A proline at the start of a short helix, just beyond a loop bearing adjacent tyrosine and phenylalanine residues, marked the binding site on a pentapeptide repeat-containing protein from Mariprofundus. The binder was a nanobody (VHH) of 121 residues. All structures and effects on binding came from computational prediction, and none was measured.

Target sequence: MEDVTDNPLKKKICRLLQDGMVEEVNTLLAGRDVFSLAGANLRSANLQGLHANGIDFSNAYFRSANLKGLDMRSCTLEGASLHGAKIAGTYFPEELMPDEILLSVSHGTRLRYR

Starting nanobody: QVQLQESGGGLVQAGGSLRLSCAASGRTSIPNLMGWYRQAPGKERELVATITSGGNTKYADSVRGRFTIARDNAKNTVYLQMNSLNPEDTAVYYCNAMLFDPRENLFNEYWGQGTQVTVSS

Residues were numbered sequentially along each chain, not by an antibody scheme. Substitutions always refer to the binder, and target residues are labelled as such.

The starting design, the first lead, engaged the site mainly through CDR3. F107 lay against target I87, P98, I101 and L102, while its backbone hydrogen-bonded to that of target G89. F100 met target P98, N105 bonded to the backbone of target F92, and L106 covered target G89 and Y91. M98 and E109 rested on target I87 and A88, respectively. Outside CDR3, N32 touched target L102 and K58 bonded to the backbone of target S106.

## Mutant 1

F107L/E109L was a much poorer predicted binder than the starting design. The mutant could not be placed reliably on the target, so its contacts were unknown. Leucine may have been too small to replace the F107 ring between the target's loop and helix, although the loss of charge at 109 could also have contributed.

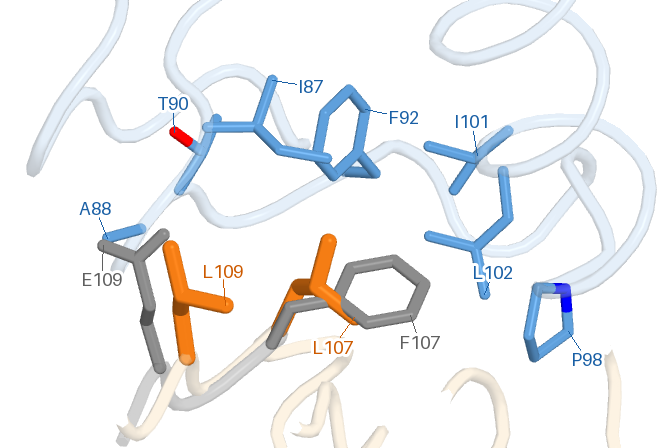
F107L/E109L near target I87, A88, P98, I101 and L102, with old side chains in gray, new ones in orange and target residues in blue. These views use one predicted model apiece and draw its polar contacts as dashes; the text follows the consensus of the predictions, so the two can differ.

## Mutant 2

N32M/F107L also came out behind in the prediction, again without a dependable binding mode. N32, in CDR1, had touched only target L102, whereas F107 had spanned a broad hydrophobic patch. The recurrence of F107L made it the likelier cause, though it was never tested alone.

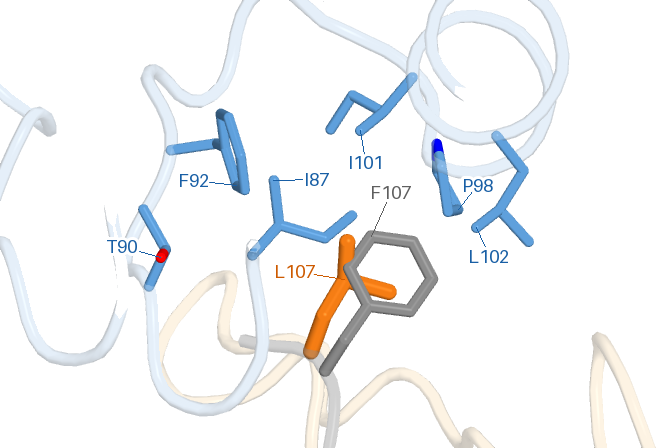
F107L beside target I87, P98, I101 and L102.

## Mutant 3

N105V/L106I lowered predicted affinity, and the model settled on no reliable complex. Valine lacks the amide with which N105 could bond to the backbone of target F92. Both new residues also branch close to the main chain, which may have hindered the fit of CDR3 along the target loop.

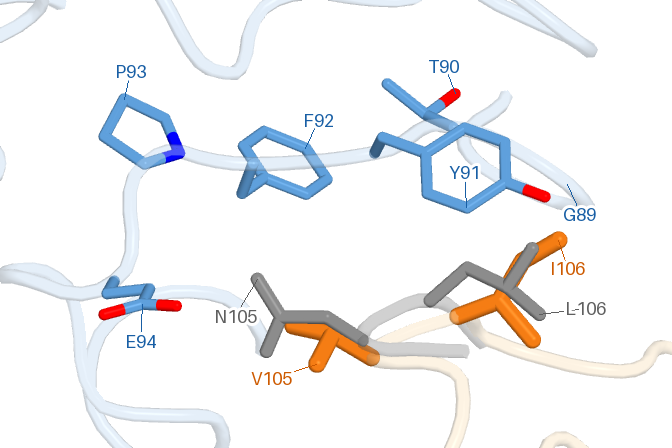
N105V/L106I along target G89, Y91 and F92.

## Mutant 4

K58Y/L106Y performed on a par with the starting design in silico and was not retained. Y58, in CDR2, still touched target S106 but lost the hydrogen bond, while Y106 covered target G89 and Y91 as leucine had. E104 gained a salt bridge to target R73 and contact with target Y91, N105 paired backbones with target F92, and N32 left target L102. These changes may have offset one another.

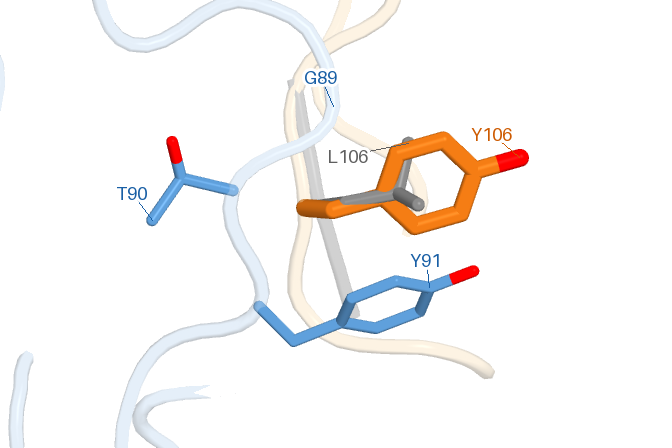
L106Y next to target G89, T90 and Y91.

## Mutant 5

F100W/N105R was a much better predicted binder and became the current lead. Where F100 had reached only target P98, the larger indole of W100 also met target F92 and I101. R105 paired its backbone with that of target F92, hydrogen-bonded to the backbone at target F92, P93, E94 and L96, and lay along target P93 and E94. N32 loosened its contact with target L102.

Tryptophan appeared to fill more of the hydrophobic surface, while arginine's long, multi-donor side chain suited a loop offering backbone carbonyls. This mutant could not apportion the gain between them.

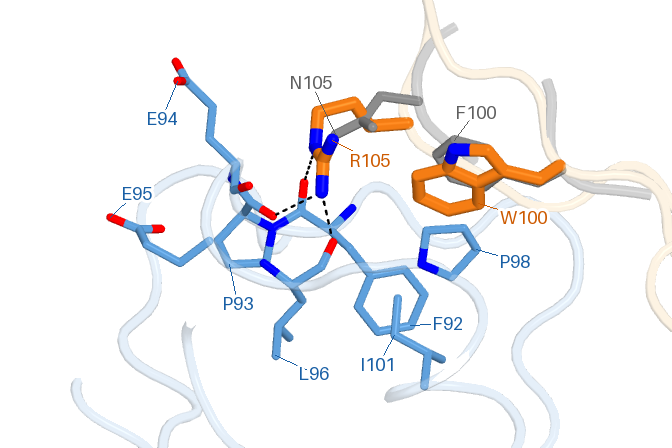
F100W/N105R among target F92, P93, E94, L96, P98 and I101.

## Mutant 6

N56V/T57I, in CDR2, outperformed the current lead in silico and replaced it, carrying W100 and R105 forward. N56 had made no consistent contact, whereas V56 grazed target L103, S106 and H107. I57 brushed target H107, much as threonine had. Added hydrophobic surface beside the helix may have helped, but such light contacts did not fully explain the gain.

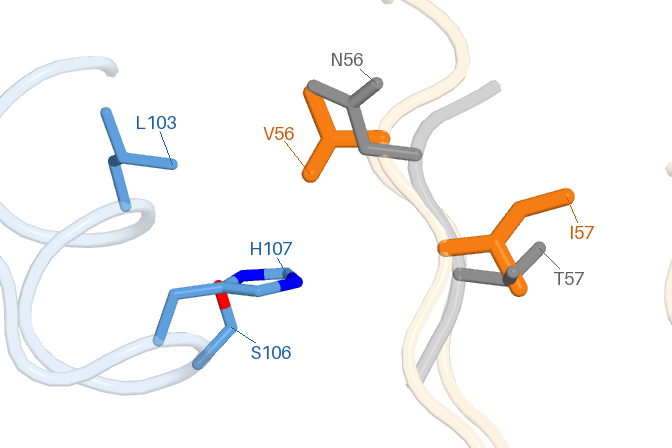
N56V/T57I facing target L103, S106 and H107.

## Mutant 7

Predicted affinity was much lower for N32T/L106K than for the current lead. T32 settled against target L102, and K106 still lay over target G89 and Y91, so the contacts showed no obvious defect. One possibility was that a positive charge was costly on the surface leucine had covered, although N32T could not be excluded.

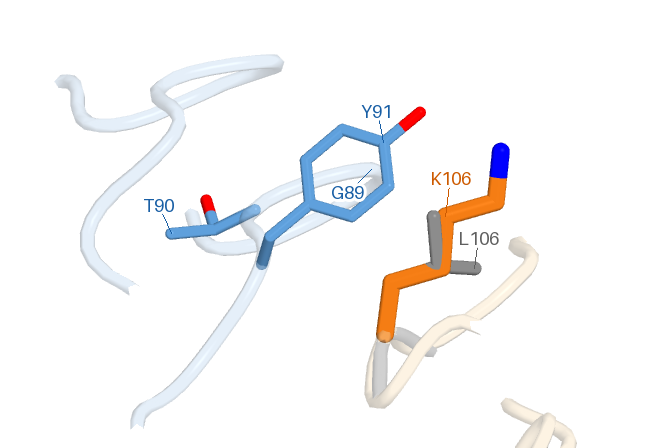
L106K over target G89, T90 and Y91.

## Mutant 8

E104L/L106M left predicted affinity essentially unchanged, and the current lead was kept. L104 touched target Y91 as glutamate had, and M106 preserved the contacts with target G89 and Y91. Methionine, long and flexible like lysine but uncharged, appeared to be an adequate replacement for leucine.

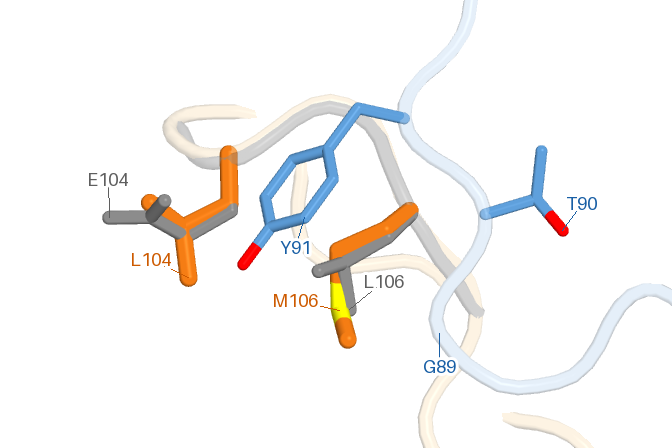
E104L/L106M around target G89, T90 and Y91.

## Mutant 9

P102D/E104L likewise drew level with the current lead in the prediction. Neither proline nor aspartate at binder position 102 engaged the target consistently, and L104 only skimmed target R73 and Y91. Together with the previous mutant, this suggested that the charge of E104 mattered little.

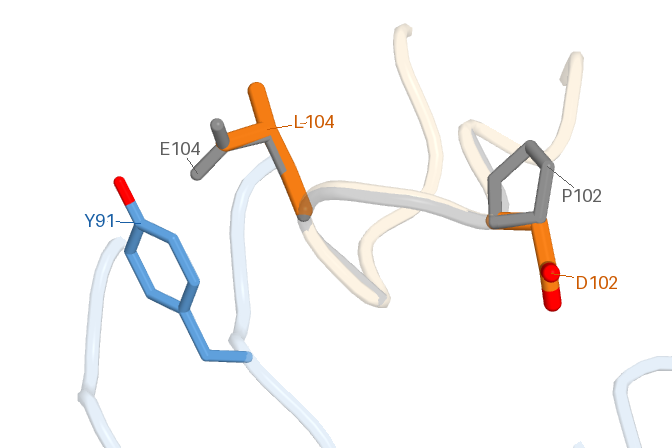
P102D/E104L in the vicinity of target Y91.

## Mutant 10

L106F/F107M underperformed the current lead in silico. F106 kept the contacts of leucine. M107 held target I87 and L102 and bonded through its backbone to target G89 and T90, but it no longer reached target P98 or I101. R105 lost its bonds to target P93 and L96, while E104 gained a salt bridge to target R73. Since an aromatic residue at 106 had been tolerated earlier, incomplete filling by M107 was the more plausible cause.

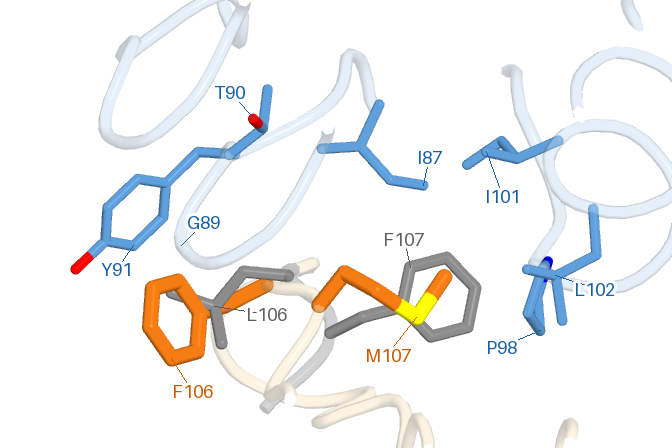
L106F/F107M with target I87, G89, Y91, P98, I101 and L102.

## Mutant 11

W100F/E109I came out far behind in the prediction. The restored phenylalanine touched target P98 alone, giving up target F92 and I101, and I109 left target A88 for a glancing contact with target I87. The whole binder shifted: K58, M98 and E104 lost contacts, while N32 met target L102 and both L47 and T50 engaged target H107. The result was consistent with an anchoring role for W100, although E109I may have shared responsibility.

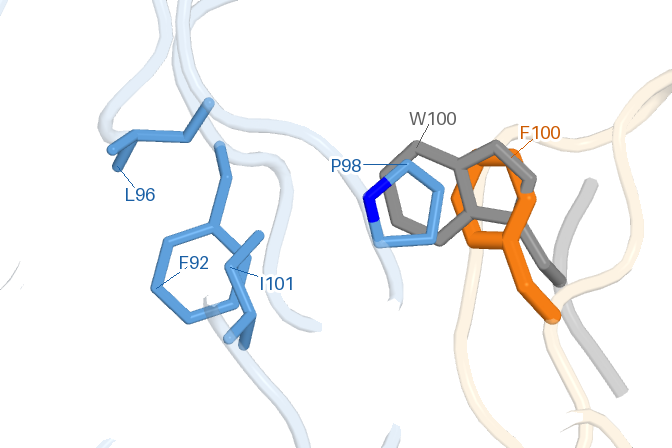
W100F against target F92, L96, P98 and I101.

## Mutant 12

L33N/L106Y was neither a better nor a poorer predicted binder than the current lead. N33, in CDR1, maintained contact with target L102, which T52 now also touched, and Y106 again covered target G89 and Y91. The salt bridge between E104 and target R73 reappeared, as in each mutant with an aromatic residue at 106, but again accompanied no net gain.

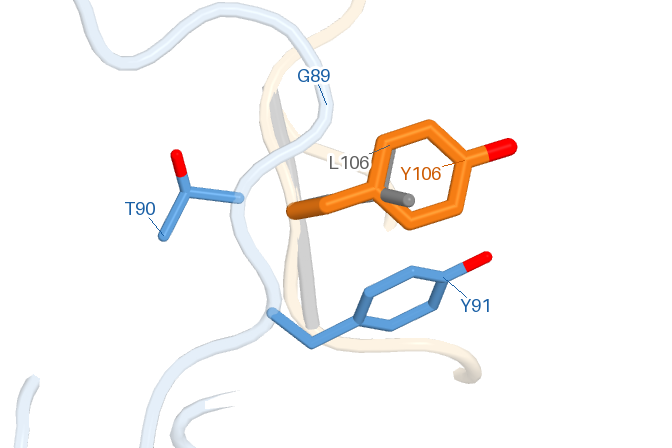
L106Y alongside target G89, T90 and Y91.

## Mutant 13

With V56E/R105L, predicted affinity was lower. E56 lost valine's light contacts with the target helix. L105 retained the backbone pairing with target F92 and still touched target E94, but its hydrocarbon side chain could not replace arginine's hydrogen bonds to the backbone of target F92, P93 and L96. Either loss could have accounted for the decline.

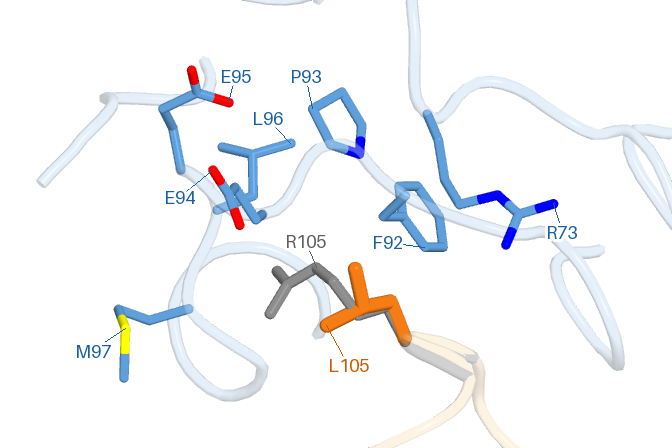
R105L beside target F92, P93, E94 and L96.

## Mutant 14

I57N/F107W fell well short of the current lead in silico. W107 kept all of phenylalanine's partners, and the backbone of N57 gained a hydrogen bond to target H107. However, W100 lost target F92 and I101, and E104 lost target Y91. A second indole may have crowded W100 out of the patch the two residues shared, although the effect of I57N was not separated.

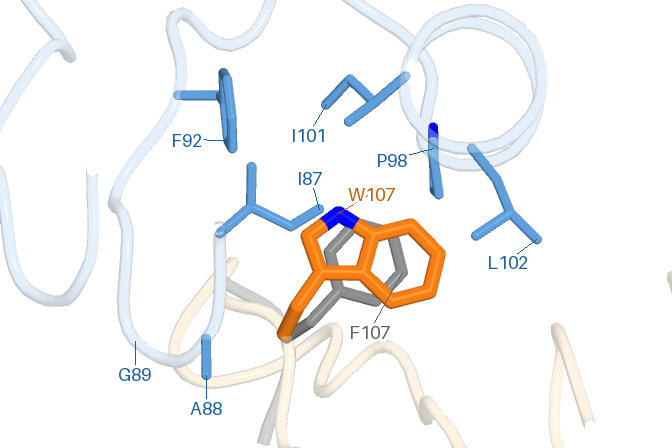
F107W among target I87, G89, F92, P98, I101 and L102.

## Mutant 15

For N32R/E104Q, predicted affinity stayed about the same, and neither substitution was adopted. R32 lay against target P98 and formed a salt bridge with target D99, while Q104 preserved the contact with target Y91. W100 lost contact with target F92, which may have cancelled any benefit from the new ion pair.

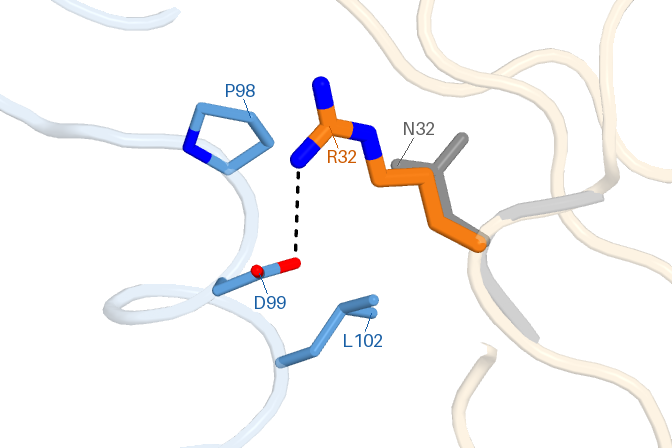
N32R near target P98, D99 and L102.

## Mutant 16

R105K/L106I was a far poorer predicted binder than the current lead. K105 formed a salt bridge with target E94 but lost all of arginine's hydrogen bonds to the loop backbone. I106 still covered target G89 and Y91, yet W100 lost target F92 and I101, and E104 lost target Y91. Positive charge alone thus seemed unable to replace the guanidinium group. Isoleucine at 106 had also appeared in mutant 3, however, and may have contributed to both declines.

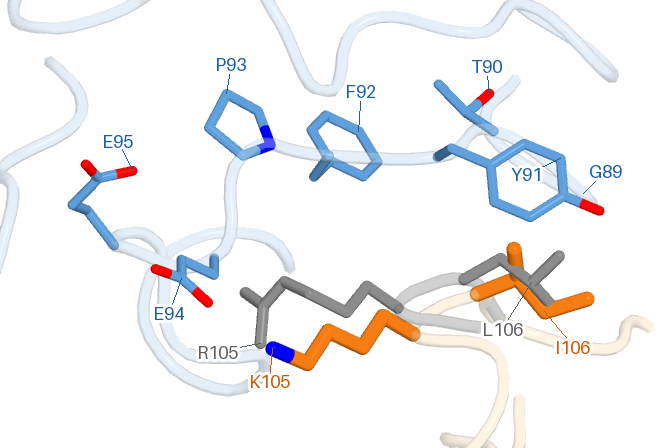
R105K/L106I along target G89, Y91, F92, P93 and E94.

## Final design and site preferences

The best design overall was mutant 6, which carried N56V/T57I/F100W/N105R. It came out far ahead of the starting design in the prediction, with a confidently modelled interface.

Final nanobody: QVQLQESGGGLVQAGGSLRLSCAASGRTSIPNLMGWYRQAPGKERELVATITSGGVIKYADSVRGRFTIARDNAKNTVYLQMNSLNPEDTAVYYCNAMLWDPRERLFNEYWGQGTQVTVSS

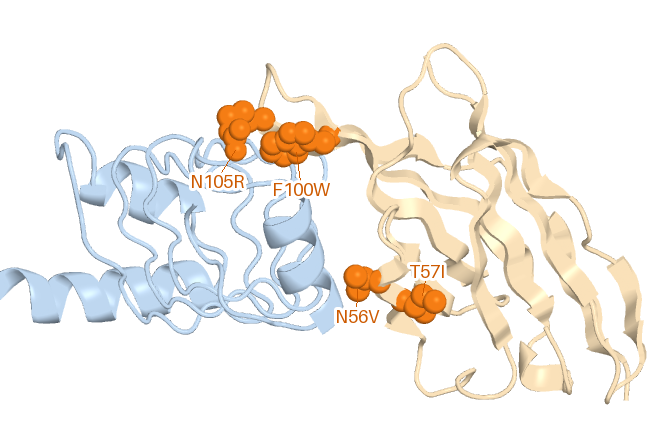
The final complex, with the target in pale blue, the binder in pale orange and side chains that differ from the start as orange spheres.

The predictions favored an interface carried by three CDR3 positions. Tryptophan at 100 covered target F92, P98 and I101. Phenylalanine at 107 fitted beside it against target I87, P98, I101 and L102, with its backbone paired to target G89. Arginine at 105 supplied hydrogen bonds to the backbone of target F92, P93 and L96.

Around this core, the predictions favored an uncharged residue at 106 over target G89 and Y91, with leucine, methionine and tyrosine all acceptable, and the hydrophobic pair V56 and I57 beside the helix. Binder positions 33, 58, 102 and 104 tolerated the replacements tried, and added salt bridges to target R73, E94 or D99 never accompanied a predicted gain.

Because substitutions came in pairs, the features to avoid were inferred rather than isolated. The predictions disfavored designs with a smaller ring at 100, an aliphatic residue or tryptophan at 107, lysine or a hydrophobic residue at 105, lysine or isoleucine at 106, or a hydrophobic replacement for E109. Above all, they favored closely fitted aromatic rings on the hydrophobic patch, combined with hydrogen bonds to the backbone of the adjoining loop.